Editing a nanobody against 7,8-dihydroneopterin aldolase

The starting design is a 126-residue nanobody that sits against a mostly helical patch of its target, a 7,8-dihydroneopterin aldolase from the Bacteroidota/Chlorobiota group.

Target sequence: MDKLTLKGLRFHAPHGYYEEERIEGNDFEVDLVFYADLSEAGRSDDLSQTIDYQKAETAVKNIMEGTSVKLIETLTLRIGEQVFETFPNLQKLEVSVRKMEPPIETKAEYSEVQMTWTR

Starting design: QVQLQESGGGLVQAGGSLRLSCAASGGSLGLEDMAWFRQAPGKAREFAAGINWNGSSIDYEDSVKGRFTISRDNAKNTMYLQMNSLKPEDTAVYYCAAAYAVGKDKLGDEDEYVYWGKGTQVTVSS

Here is the predicted structure of the unmutated complex.
Amino acid sequence: MDKLTLKGLRFHAPHGYYEEERIEGNDFEVDLVFYADLSEAGRSDDLSQTIDYQKAETAVKNIMEGTSVKLIETLTLRIGEQVFETFPNLQKLEVSVRKMEPPIETKAEYSEVQMTWTR
Amino acid sequence: QVQLQESGGGLVQAGGSLRLSCAASGGSLGLEDMAWFRQAPGKAREFAAGINWNGSSIDYEDSVKGRFTISRDNAKNTMYLQMNSLKPEDTAVYYCAAAYAVGKDKLGDEDEYVYWGKGTQVTVSS
């Protein structure tokens, strides 16, 4: 099964467990991986035969710039539910949300939640 | 899974009033943006009214402004449409729609909504 990846969508948004984080904002990255047969789009060079990932990007942007939440699990779940509903014929979707430079004692590049939807 | 249930439709005389309700259940809590769309016989589905999570952003289709009032009660997870001064041209199936979020100034854009109810019939007789 082929895949189309939209990797590294970046946002600054007021999500975080601590109130200071929700006031100052955090940096996030989002990945979407769509699993589908892409050969017909490739053979026909026809945009209508592929995944309209601009619709998915819009859903991600709306959620990430929407109401503040505490947990990246909530963001990941909302994104996946809304994106998967947007493409009812899609067999599999993976969603990753990374919170960059999380507020922990050890210096880390990110913490990441990754979830999968299947039909 | 998010589920939307409309109620309150029916038959009413022109000039009368109806109040539609849309109860949301399932999925993650916090459906942020909700709207009413309607489909008259033989026509495409069209926007009627939309509301964001705290009611600070509300939009109406021009032909219903001043007659319809959208509201929501987040404690009950329910959106309402108060329809006054009803006209025969308001006859339609009314659909509740929702998303976890829609874009700024996009409350009236049908393509922003992913969860839909089955609709409730409103018939306005002459």

All structures and outcomes here are computed predictions about the interface, not measurements. Numbering runs sequentially along each chain and follows no antibody scheme.

In the binder's CDR3 loop, Y100 lies against target I63, R78, E81 and Q82, with hydrogen bonds to the last two. Binder A101 rests on target N62 and I63, V114 on target Q82 and E85, and Y115 on target E85, while E112 hydrogen-bonds to target N62. From CDR1, the L29 backbone bonds to target R78, and E32 to target T67. Each round edits the parent sequence, meaning the best design so far, and is compared with it.

Q: Does A99->S make this a better or a worse binder?

A: A worse one, by prediction, so the parent sequence stands. Binder A99 in CDR3 only grazes target Q82. With serine there is no reliable placement of the binder, so contacts cannot explain the loss.

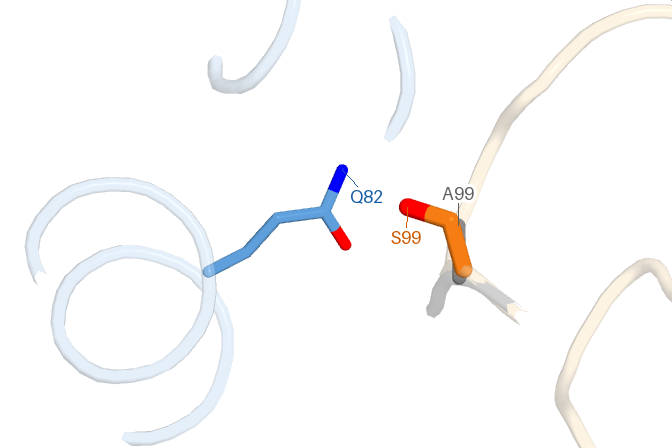
A99->S near target Q82, with the variant laid onto the parent's pose, the old side chain in gray, the new one in orange and the target in blue. In every panel, a dashed line is a polar contact in that particular model; the text counts only contacts that most of the models share.

Q: Does G30->P impair binding to the target?

A: No, predicted binding improves greatly, and this becomes the parent sequence. Binder G30 in CDR1 brushes target R78, and proline makes no lasting contact. Nearby, binder S28 gains a hydrogen bond to target E81, and L29 trades its backbone bond to target R78 for packing. Proline restricts the backbone, so it may hold the loop in a useful shape.

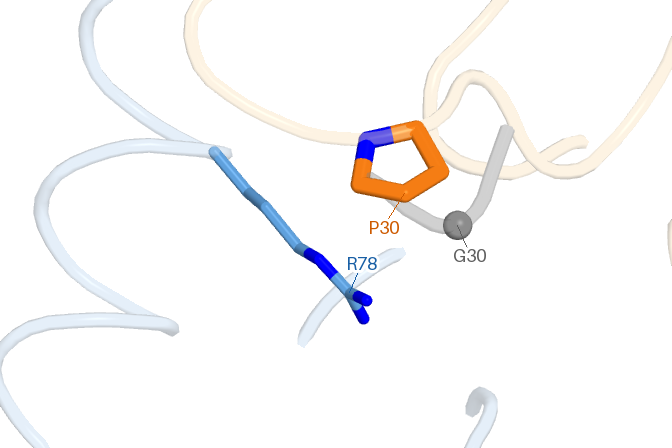
G30->P beside target R78.

Q: Would dropping V114->Q from the panel mean missing a better binder?

A: No, drop it; modelled binding declines. Glutamine keeps valine's contacts with target Q82 and E85 and adds a hydrogen bond to Q82. However, binder S28 switches from target E81 to R78, while binder L29 loses its packing on R78 and E32 loses a salt bridge to it. Those shifts may outweigh the added bond.

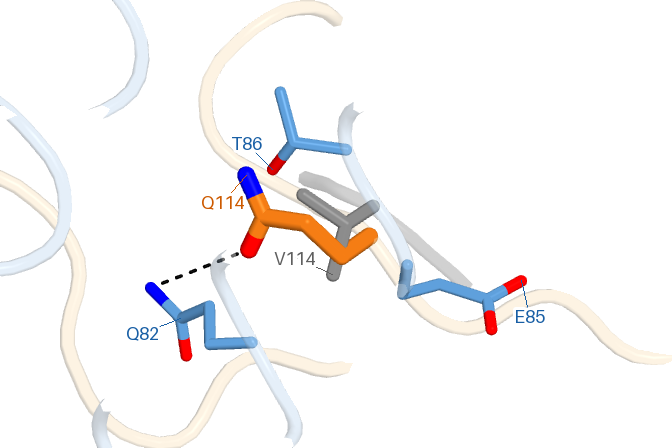
V114->Q with target Q82, E85 and T86.

Q: Could you assess whether Y100->T gives a better or a worse binder?

A: A far worse one is predicted, and the edit is discarded. The tyrosine spans target I63, R78, E81 and Q82, whereas the variant has no dependable pose. A short, branched threonine probably cannot fill this central site.

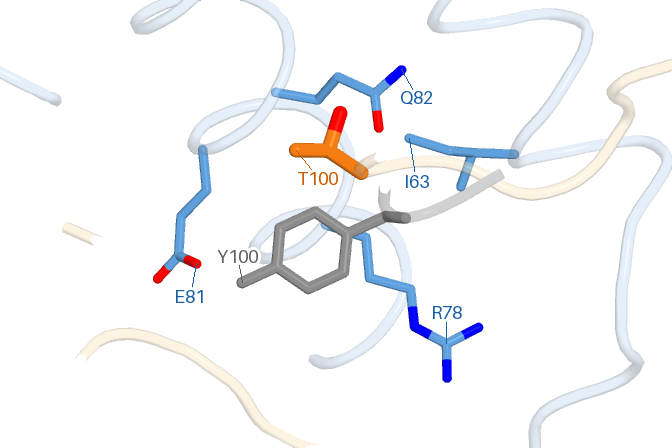
Y100->T, overlaid on the parent's pose, with target I63, R78, E81 and Q82.

Q: Does G103->N impair binding?

A: No; computed binding is about the same, and the parent sequence stays. Either residue at this CDR3 position only skims target N62. The salt bridge from binder E32 to target R78 disappears at no evident cost.

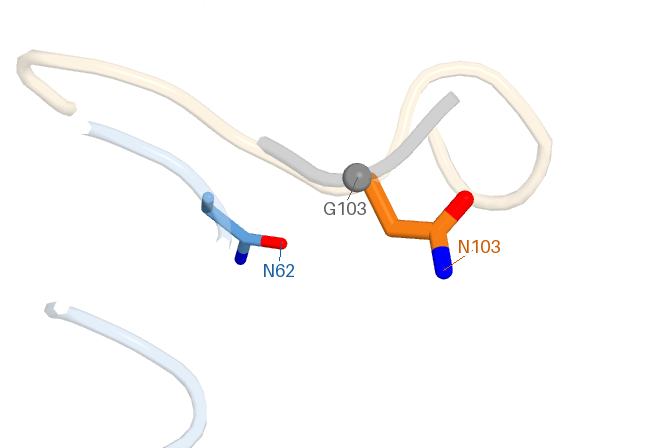
G103->N near target N62.

Q: Would passing over S28->Q + Y115->F mean missing a better binder?

A: Yes, keep both; the pair is predicted to bind better. Where binder S28 bonds to target E81, the longer glutamine lies along target T74, L77 and R78 and hydrogen-bonds to R78. Binder F115 loses tyrosine's bond to the target E81 backbone but rests against both E81 and E85. Binder E32 gains a bond to the target T67 backbone, while its salt bridge and L29's packing with target R78 are lost. The broader packing may explain the gain, but neither edit can be credited alone.

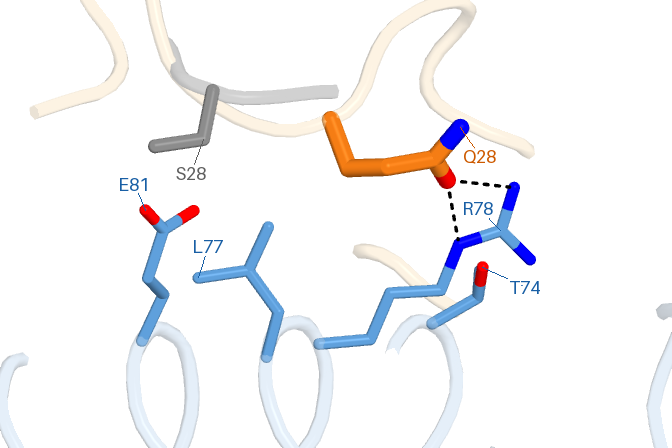
S28->Q with target T74, L77, R78 and E81.

Q: Is the binder better or worse with E32->D?

A: Better, as modelled, and the edit carries forward. Aspartate keeps both hydrogen bonds to target T67 and adds a salt bridge with target R78. The shorter side chain seems to place its charge where it can serve both partners.

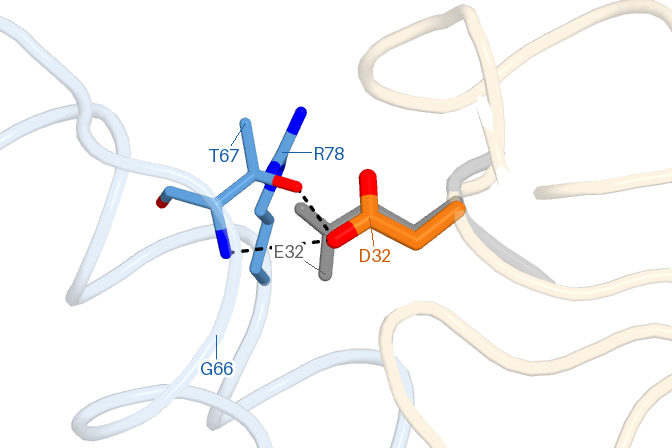
E32->D with target G66, T67 and R78.

Q: Does A99->S impair binding in the present parent sequence?

A: No; predicted binding is left intact, though the edit is not adopted. Serine turns alanine's faint contact with target Q82 into a hydrogen bond without clear benefit. The same edit is harmful in the first round, so its effect appears to depend on the surrounding sequence.

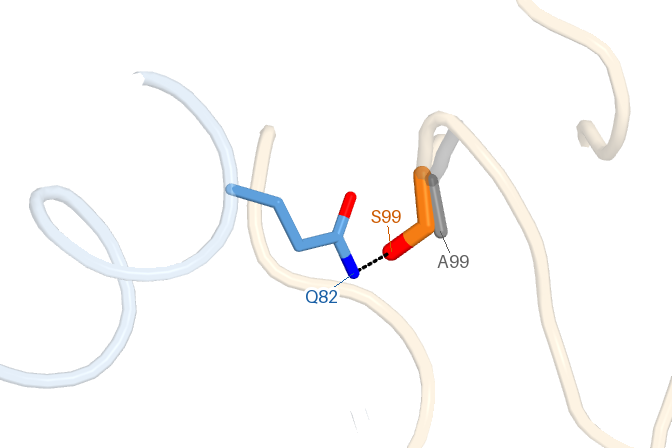
A99->S beside target Q82.

Q: If D32->N were left out, would we miss a better binder?

A: No, leave it out; binding is expected to decline. Asparagine still hydrogen-bonds to target T67, but loses the bond to its backbone and the salt bridge with target R78. The two side chains are similar in size, which suggests that the negative charge matters.

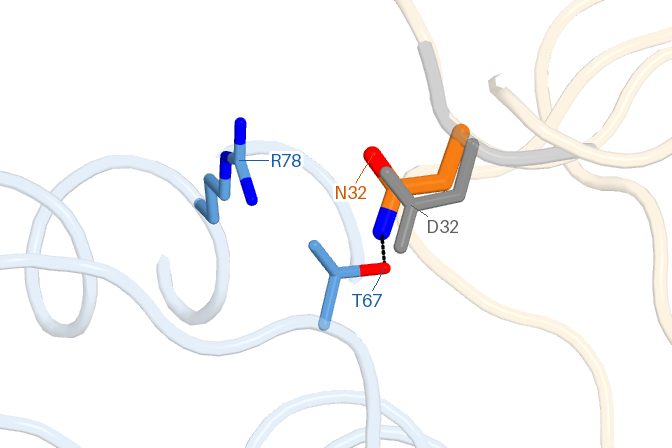
D32->N with target T67 and R78.

Q: Does G27->S + V114->I make a better or a worse binder?

A: A far worse one in the prediction, so neither edit is kept. Binder S27, like glycine, hardly reaches target E81, and I114 adds target T86 to valine's contacts. Meanwhile, binder Q28 loses its packing on target T74 and L77 and its bond to R78, as binder L29 settles against L77 and R78. Dislodging Q28 is a plausible cause, though this round does not separate the edits.

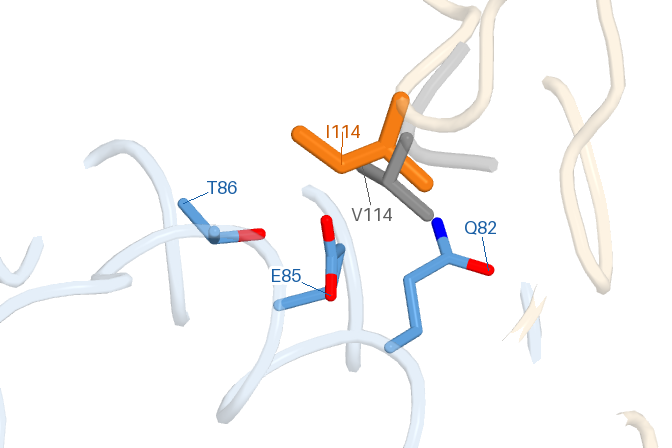
V114->I with target Q82, E85 and T86.

Q: Does G27->Y impair binding?

A: Yes, modelled binding is severely impaired, and glycine stays. Tyrosine has no more hold on target E81 than glycine does, and binder Q28 loses the same contacts with target T74, L77 and R78. The loop may need glycine's small size or backbone freedom to position Q28.

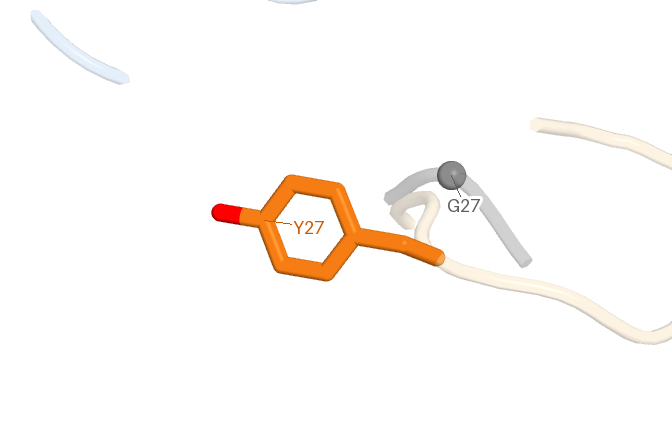
G27->Y, with the old binder laid onto the new pose and no target residue close enough to draw.

Q: Would dropping Y100->H mean missing a better binder?

A: Yes, keep it; computed binding improves. Histidine preserves the packing on target I63, R78 and Q82 and the bonds to E81 and Q82, giving up the packing on E81. Binder Q28 gains a backbone bond to target E81, while binder A101 loses one to target Q82. A smaller polar ring seems to suit the site, though these contacts do not fully explain the gain.

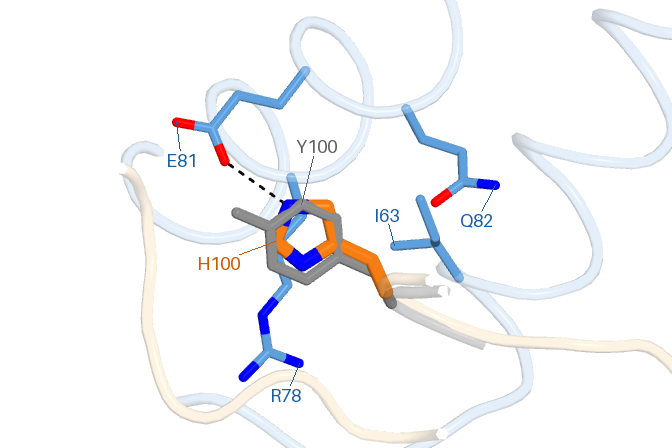
Y100->H with target I63, R78, E81 and Q82.

Q: Could you judge whether G27->K gives a better or a worse binder?

A: A worse one, by prediction, so the parent sequence is unchanged. Lysine adds only a glancing contact with target L77 and forms no salt bridge with target E81, and binder Q28 loses its backbone bond to E81. Again, a side chain here appears to disturb its neighbour.

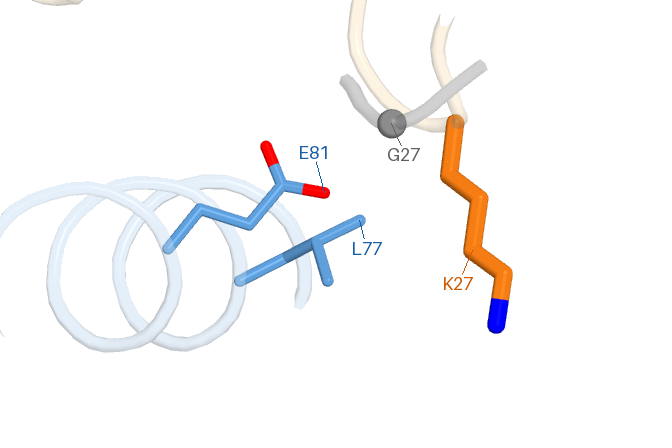
G27->K near target L77 and E81.

Q: Does Q28->W impair binding?

A: Yes, predicted binding falls sharply, and glutamine stays. Tryptophan still covers target T74, L77 and R78, but the bonds to R78 and E81 go, as does one from binder D32 to target T67. New contacts from binder L31 and H100 to target R78, and from binder W53 to target T67, do not compensate. The site seems to need hydrogen bonding as well as packing.

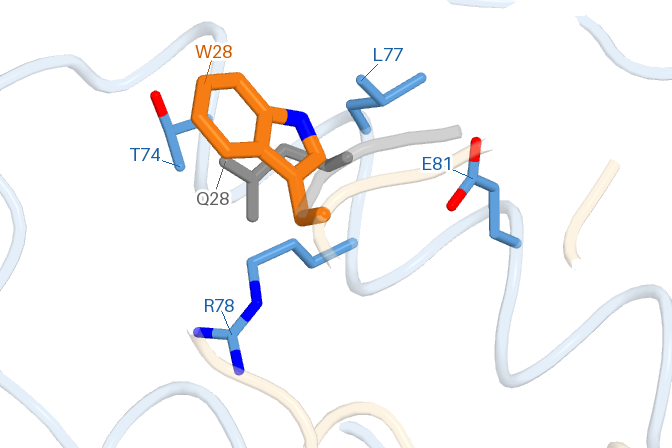
Q28->W with target T74, L77, R78 and E81.

Q: Would leaving out P30->G + D32->E mean missing a better binder?

A: No, drop the pair; modelled binding declines steeply. In the parent sequence, P30 brushes target R78, while D32 bonds to target T67 and pairs with R78. Restoring both starting residues leaves no trustworthy pose to inspect. The loss agrees with the earlier single edits at these positions, but cannot be divided between them.

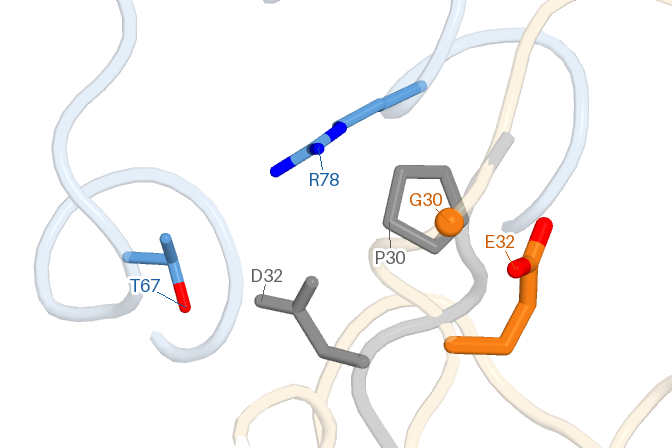
P30->G + D32->E, overlaid on the parent's pose, with target T67 and R78.

The best design overall carries S28->Q + G30->P + E32->D + Y100->H + Y115->F. It is predicted to bind far better than the start, with a confidently modelled interface.

Final design: QVQLQESGGGLVQAGGSLRLSCAASGGQLPLDDMAWFRQAPGKAREFAAGINWNGSSIDYEDSVKGRFTISRDNAKNTMYLQMNSLKPEDTAVYYCAAAHAVGKDKLGDEDEYVFWGKGTQVTVSS

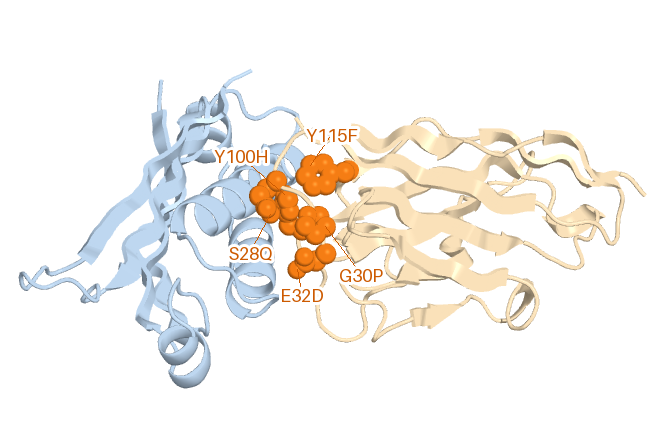
The whole final complex, with the target in pale blue, the binder in pale orange and side chains that differ from the start as orange spheres.

Against this target, the predictions favor a binder that engages target R78 from both CDR1 and CDR3. In CDR1, that means a long polar glutamine at 28 to pack and hydrogen-bond along the helix, and a short acidic aspartate at 32 to link target T67 and R78. Binder G27 and P30 hardly meet the target and probably shape the loop. In CDR3, position 100 does best with a ring that can hydrogen-bond, histidine ahead of tyrosine. Nonpolar side chains complete the interface: binder A101 on target N62 and I63, V114 and F115 around target E81, Q82 and E85, and W53 of CDR2 on target T67.

The predictions argue against replacing the binder's glycine at 27, and against tryptophan at 28, glycine at 30, neutral asparagine at 32, threonine at 100 or glutamine at 114. Extra hydrogen bonds to target Q82 bring no predicted gain, so any new contact is best weighed against what shifts elsewhere, especially in CDR1.